Interviewer: What is the target?

Designer: It is an inorganic pyrophosphatase from Actinomycetota, an enzyme that splits pyrophosphate into phosphate. The sequence may cover just one domain.

Interviewer: We have the target and a 65-residue minibinder.

Target: MQLEMVVEIPEGSRNKYEMDHAIGRIRLDRTLFTAAQYPADYGYIPGTVAENGDPLDALVPLGQPTFPGCTVRVRPVAVFWMHDENGPDAKILCVATDDPRMDHIRDLNDVPQHQLNEISHFFDIYKELEPCKSGEARGWQGLADAERLVNDARRRADAGEGLPGLPAPALGARHFDDGREHRTA

Starting binder: MVRAVSFLNGNPIALPYYYRGERYGSPVAELDSVDDAYDVVRELKRIYARRNRRRGLRYSFEVVE

This is the structural model for those sequences.
């Protein structure tokens, strides 16, 4: 399986950069409250919708940081699971496609244990000093599960194409909002 | 047949939804009545009301007959 990911946060950053998908520009969300730094280039896989409604998250260890907005050709090798203040969250661990130095990394068991531990530790602690935010590592799954999650997330993003009876967004689709206040965290 | 449908930035998407306390992962919530469809949409609106607004991601939900 070959993917493209968009890097939001380069390896070594304390700045949590995020894509503004409405305007196609990188926005600084915040600087992390801890001294912890992102352990790999981190971003999202375009054209995906994870079960939580977000674009599917991805990590790629490149040995050097790229920059916010950089597109990288990658292949999945594992998936990292965690829980945060919004519930379960999955992150696809990838390697660069067409880099022969990475040809020996194909599945979870090929990834050095210290690297898995560094990623897991970072997400376990990186929000610890922030009010009302949390992170808890839940473990790793291999290539087969990573590919299944990507395929499912691609299907969620494409599910509206050809759905019978859906109005075109510009053709008077109505929002059934009762005007009630929403008091979510 | 009445459907609850989900959109992200005006594009149709599939999201898991909740109906009678159970979670469903199907692409479209097909429901027996308009009232059931409103209940599904209300729960989806509650979950996604302010999600990812700073990321330029806007979720919306509609009942379609």
């Amino acid at each position: 399986m070959q993917l493209e990911m968009v890097v939001e946060i380069p390896e070594g950053s304390r700045n949590k950069y995020e894509m503004d998908h409405a305007i196609g520009r990188i926005r600084l969300d915040r600087t992390l409250f801890t001294a912890a730094q992102y352990p790999a280039d981190y971003g999202y896989i375009p054209g995906t919708v994870a079960e939580n409604g977000d674009p599917l998250d991805a990590l790629v260890p490149l040995g050097q940081p790229t920059f916010p907005g950089c597109t990288v050709r990658v292949r999945p090798v594992a998936v990292f699971w965690m829980h945060d203040e919004n519930g379960p969250d999955a992150k696809i661990l990838c390697v660069a496609t067409d880099d022969p130095r990475m040809d020996h990394i194909r599945d979870l068991n090929d990834v050095p244990q210290h690297q898995l531990n560094e990623i897991s530790h970072f997400f376990d602690i990186y929000k610890e000093l922030e009010p009302c935010k949390s992170g808890e590592a839940r473990g790793w799954q291999g290539l087969a599960d990573a590919e299944r999650l990507v395929n499912d997330a691609r299907r969620r993003a494409d599910a509206g194409e050809g759905l019978p009876g859906l109005p075109a967004p510009a053709l008077g689709a109505r929002h059934f909002d009762d005007g009630r206040e929403h008091r979510t965290a | 047949m009445v459907r609850a449908v989900s959109f992200l930035n005006g594009n149709p998407i599939a999201l898991p939804y909740y109906y009678r306390g159970e979670r469903y992962g199907s692409p479209v919530a097909e429901l027996d009545s308009v009232d059931d469809a409103y209940d599904v949409v209300r729960e989806l609106k509650r979950i996604y009301a302010r999600r990812n607004r700073r990321r330029g991601l806007r979720y919306s939900f509609e009942v379609v007959e």

Where is the site?

Designer: It spans the target's strand and loop residues around His21 and Asp29, an acidic loop from Val49 to Pro55, and a helix around Arg156 that leads into a proline-rich loop. All structures here are predicted, and every statement about binding rests on computed assessments of their interfaces, not on measurement.

Interviewer: The first trial is Y59T. What happens?

Designer: It is predicted to impair binding severely. The binder's Tyr59, on a strand, lies against the target's Gly53 and hydrogen-bonds to its backbone. With threonine, the binder has no reliable placement. Threonine keeps a hydroxyl but probably cannot reach as far or cover the glycine as a ring does.

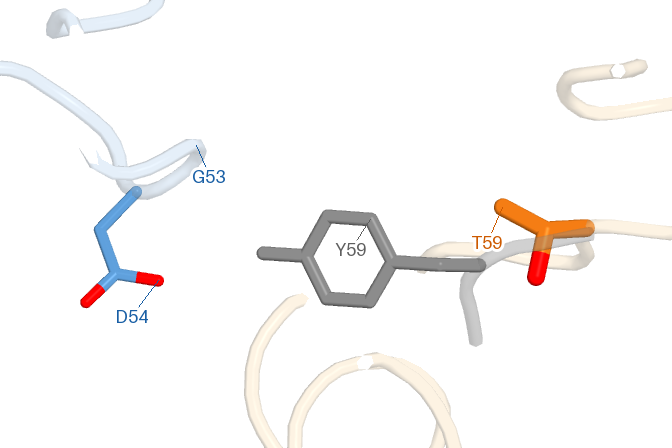
Y59T beside the target's Gly53 and Asp54, with the old side chain gray, the new one orange and target residues blue. The close-ups each come from a single predicted structure, whose polar contacts are dashed; the text counts only contacts that most of the models share.

Interviewer: What about R3Y+K45G+R55H?

Designer: The predicted effect is strongly negative, and the docking becomes uncertain. In the starting binder, Arg3 hydrogen-bonds to the backbone of the target's Pro164, while Arg55 rests against the target's Glu18 and makes a backbone hydrogen bond with His21. The binder's Lys45 has no lasting contact, but glycine could weaken its helix. Any of these edits could be responsible.

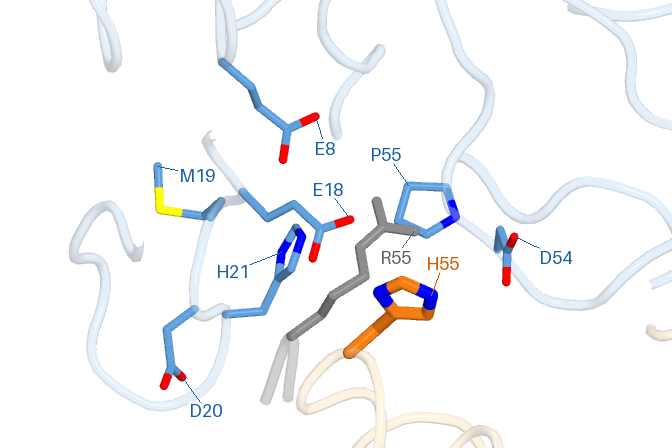
R55H, laid onto the earlier pose, near the target's Glu18, His21 and Asp54.

Interviewer: And F7M?

Designer: It is predicted to impair binding greatly, leaving no dependable pose. The binder's Phe7 has no consistent target contact in the starting design, so contacts don't explain this. Its rigid ring may support the first strand in a way flexible methionine cannot.

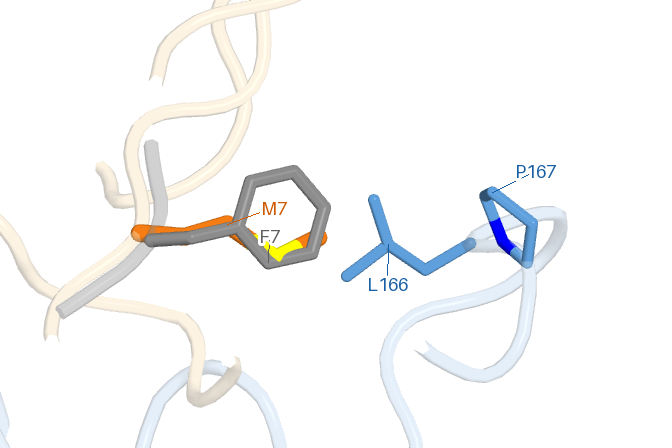
F7M, laid onto the earlier pose, near the target's Leu166 and Pro167.

Interviewer: How does L57F fare?

Designer: Its predicted effect is large and negative. The binder's Leu57, in a loop, nestles against the target's His21 and Pro55. Phenylalanine is also hydrophobic, yet the complex no longer settles into a clear arrangement. I infer that shape matters here as well as nonpolar character.

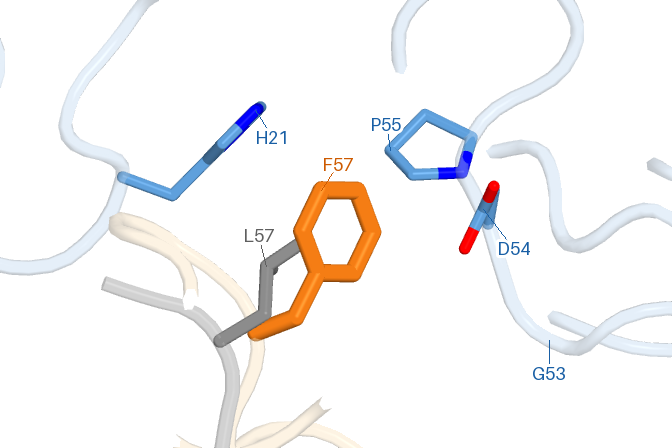
L57F, laid onto the earlier pose, beside the target's His21 and Pro55.

Interviewer: What does S60R do?

Designer: It is predicted to impair binding. The binder's Ser60, on a strand, only grazes the target's His175, and arginine finds no stable partner. The binder shifts, and its Arg54 gains a backbone hydrogen bond to the target's Arg27. An added bond evidently need not mean a better interface overall.

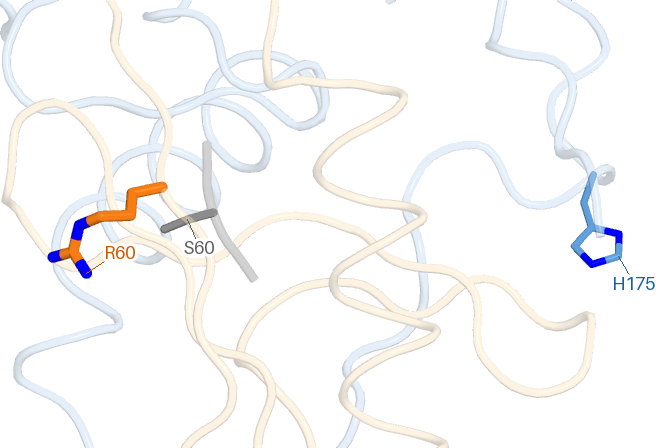
S60R near the target's His175.

Interviewer: What comes of R54E?

Designer: The predicted effect is sharply negative. The binder's loop residue Arg54 forms a salt bridge with the target's Asp29 and hydrogen-bonds to its backbone. With glutamate, no convincing pose emerges, plausibly because a negative charge now faces another.

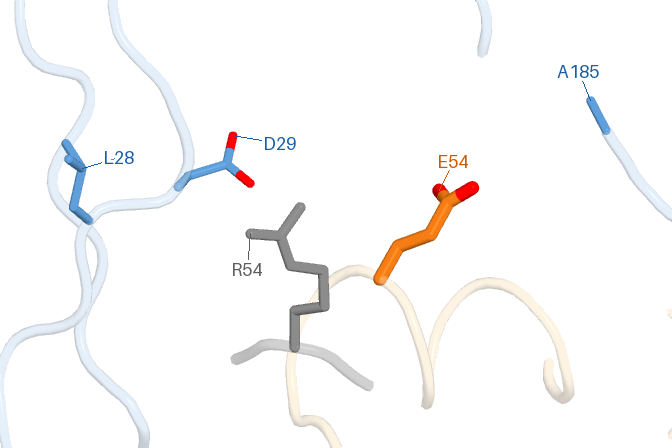
R54E, laid onto the earlier pose, near the target's Leu28 and Asp29.

Interviewer: And R23K+R55H+E62Q?

Designer: Together they are predicted to impair binding severely, with the binder's position unresolved. Its Arg23, on a strand, forms a salt bridge with the target's Glu51, and lysine keeps the charge but changes the geometry. Its Glu62 only brushes the target's His175. R55H again alters the residue beside the target's Glu18 and His21, which makes it a suspect, but it never appears alone.

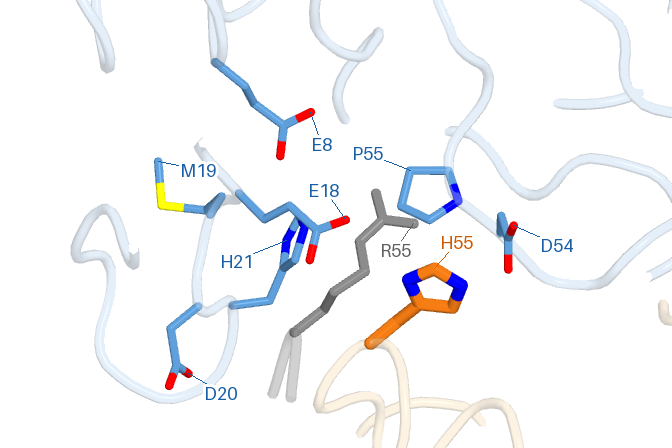
R55H from this combination, laid onto the earlier pose, near the target's Glu18, His21 and Asp54.

Interviewer: How about E65R?

Designer: It is predicted to improve binding, and is carried forward in the best design so far. Neither glutamate nor arginine at the binder's last position holds a contact with the target, though the pose shifts. A more positive binder might suit this acidic site, but no direct contact explains the gain.

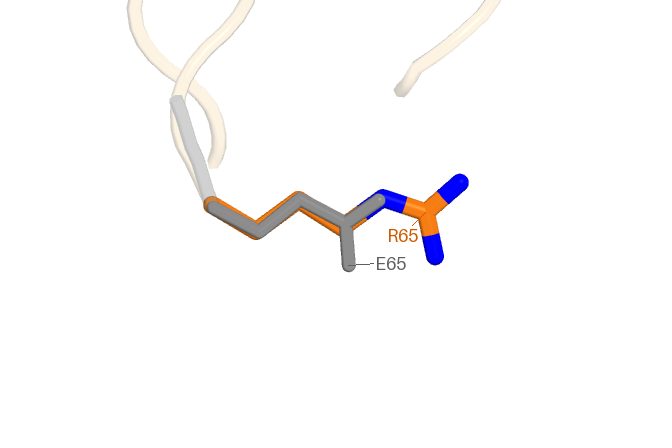
E65R, with no target residue close enough to be drawn.

Interviewer: What does N52Q do on that background?

Designer: The predicted effect is strongly negative. The binder's Asn52, in a loop, hydrogen-bonds to the target's Asp54. Glutamine carries the same amide one carbon farther out and loses that contact, suggesting that length is critical.

The pose moves too. The binder's Tyr48 trades a hydrogen bond to the backbone of the target's Asn52 for one to that of Glu51, and the binder's Pro12 leaves the target's Leu166. The binder's Arg55 gains a salt bridge with the target's Glu8, but its Arg54 ends up near the target's like-charged Arg30.

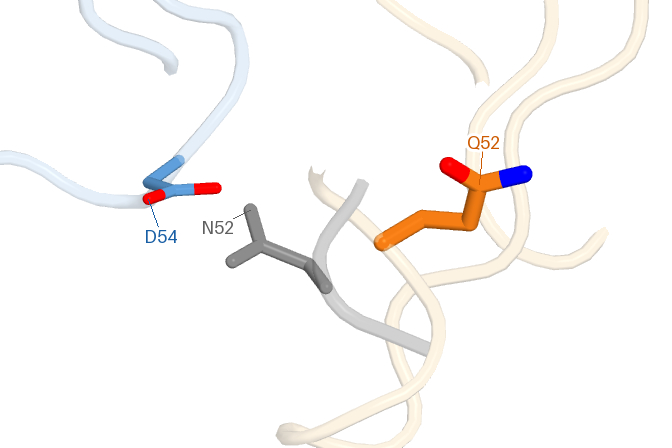
N52Q beside the target's Asp54.

Interviewer: What about A14S+Y48F+L57R?

Designer: That set is predicted to impair binding heavily, and gives no trustworthy pose. The binder's Ala14 sits against the target's Arg156, with a hydrogen bond between their backbones, and serine makes that spot more polar. Phenylalanine removes the hydroxyl with which the binder's helical Tyr48 can bond to the backbone of the target's Asn52. Arginine brings a charge to where leucine meets the target's His21 and Pro55. Their effects cannot be separated.

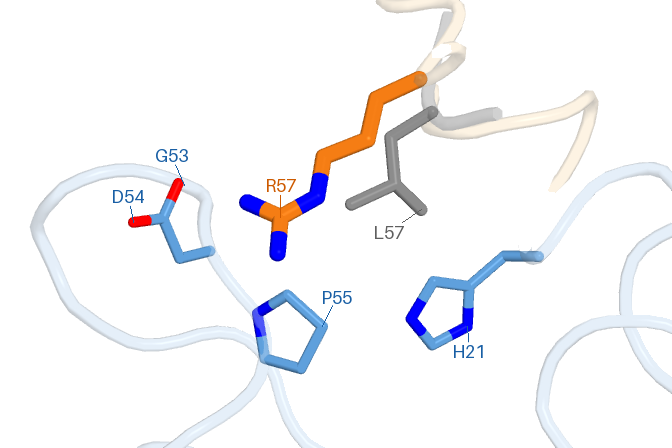
L57R, laid onto the earlier pose, beside the target's His21 and Pro55.

Interviewer: And N9D+P12D+S26I?

Designer: The predicted effect is again large and negative, with the docking unclear. All are in binder loops. Pro12 lies against the target's Gly160 and Leu166, a patch unlikely to welcome aspartate. The binder's Asn9 only skims the target's His21, and its Ser26 has no regular contact. Losing the proline is a plausible cause, but it isn't isolated.

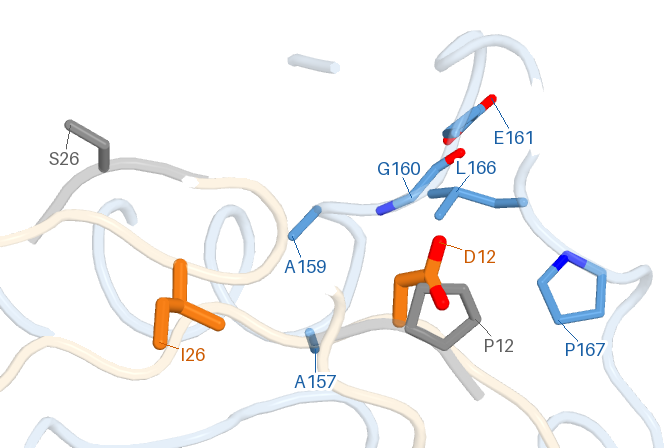
P12D+S26I, laid onto the earlier pose, near the target's Ala159, Gly160 and Leu166.

Interviewer: How does L8I+R55M+V64I turn out?

Designer: It is predicted to impair binding greatly, and no firm placement remains. In the best design so far, the binder's Arg55 forms a salt bridge with the target's Asp54, besides meeting Glu18 and His21. Uncharged methionine cannot make that bridge. On the binder's strands, Leu8 lightly touches the target's Val49 and Gly53, and Val64 its Gly165. Either isoleucine could also contribute.

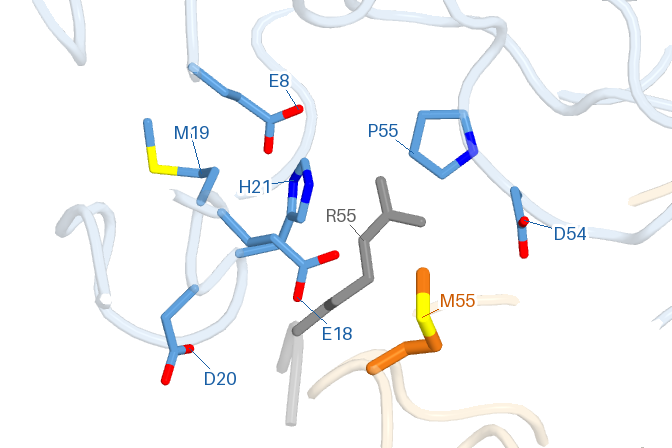
R55M, laid onto the earlier pose, near the target's Glu18, His21 and Asp54.

Interviewer: What happens with L15I?

Designer: Its predicted effect is strongly negative, leaving the pose uncertain. The binder's Leu15 makes only glancing contact with the target's Val49, Ala50, Glu51 and Gly53, which hardly explains so much. Isoleucine branches closer to the backbone and may distort the binder loop whose Ala14 and Pro16 meet the target.

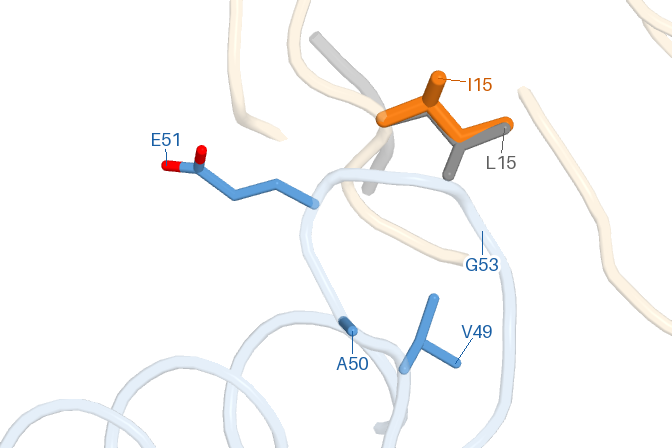
L15I, laid onto the earlier pose, near the target's Val49, Ala50, Glu51 and Gly53.

Interviewer: And P27Q+Y38R+R50L?

Designer: The predicted effect is positive, and all three edits are kept in the best design so far. The binder's loop residue Pro27 just brushes the target's Ala159, while its helical Tyr38 and Arg50 have no persistent contact. None of the replacements has one either. Elsewhere, the binder's Val28 comes to rest on the target's Ala159, and its Tyr48 loses the hydrogen bond to the backbone of the target's Asn52. The benefit looks indirect, and no single edit can be credited.

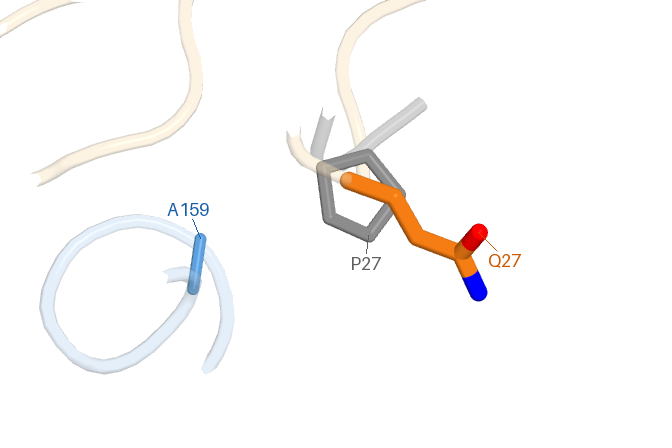
P27Q near the target's Ala159.

Interviewer: What does L57Q do?

Designer: It is predicted to impair binding severely. Glutamine puts a polar amide where the binder's leucine fits against the target's His21 and Pro55, and the binder has no assured position. With the phenylalanine result, and the less conclusive arginine combination, this suggests the spot needs both leucine's shape and its hydrophobicity.

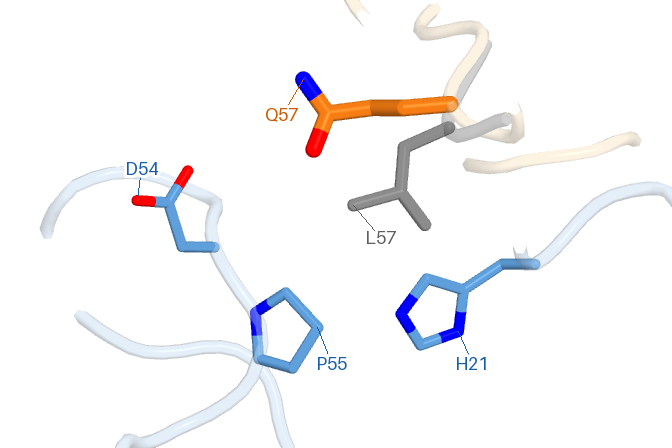
L57Q, laid onto the earlier pose, beside the target's His21, Asp54 and Pro55.

Interviewer: Which design is best overall?

Designer: The one carrying P27Q+Y38R+R50L+E65R. Its interface is modelled with confidence, and it is predicted to bind far better than the start.

Final binder: MVRAVSFLNGNPIALPYYYRGERYGSQVAELDSVDDARDVVRELKRIYALRNRRRGLRYSFEVVR

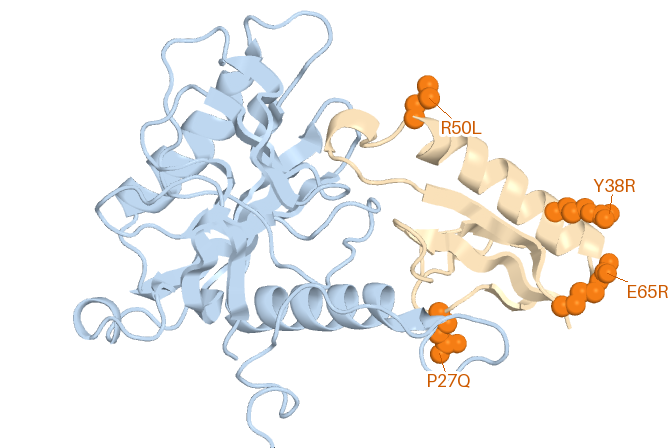
The final complex, with the target pale blue, the binder pale orange and side chains that differ from the start as orange spheres.

Interviewer: So what does this target want from a binder?

Designer: The predictions favor positive side chains facing its acidic residues: the binder's Arg23 at the target's Glu51, Arg54 at Asp29, and Arg51 and Arg55 at Asp54. They also favor a short amide at binder position 52 for the target's Asp54, leucine at 57 for its His21 and Pro55, and tyrosine at 59 for its Gly53. Of these, positions 52, 54, 57 and 59 have support from single edits.

Nonpolar contacts complete the modelled interface. The binder's Val5, Phe7 and Pro12 meet the target's Leu166 and Pro167 patch, its Ile13 meets Val49 and Ala157, and its Val28 meets Ala159 and Leu163. The backbones of binder residues 14, 55 and 56 bond to those of the target's Arg156, His21 and Ala22, respectively.

The predictions argue against reversing the charge at binder position 54, placing arginine at 60, or assuming that mild swaps such as N52Q, L15I and F7M are safe. They favor preserving the contacting residues and exploring positions with little direct contact, where the predicted gains arise, though even those are not all free to change.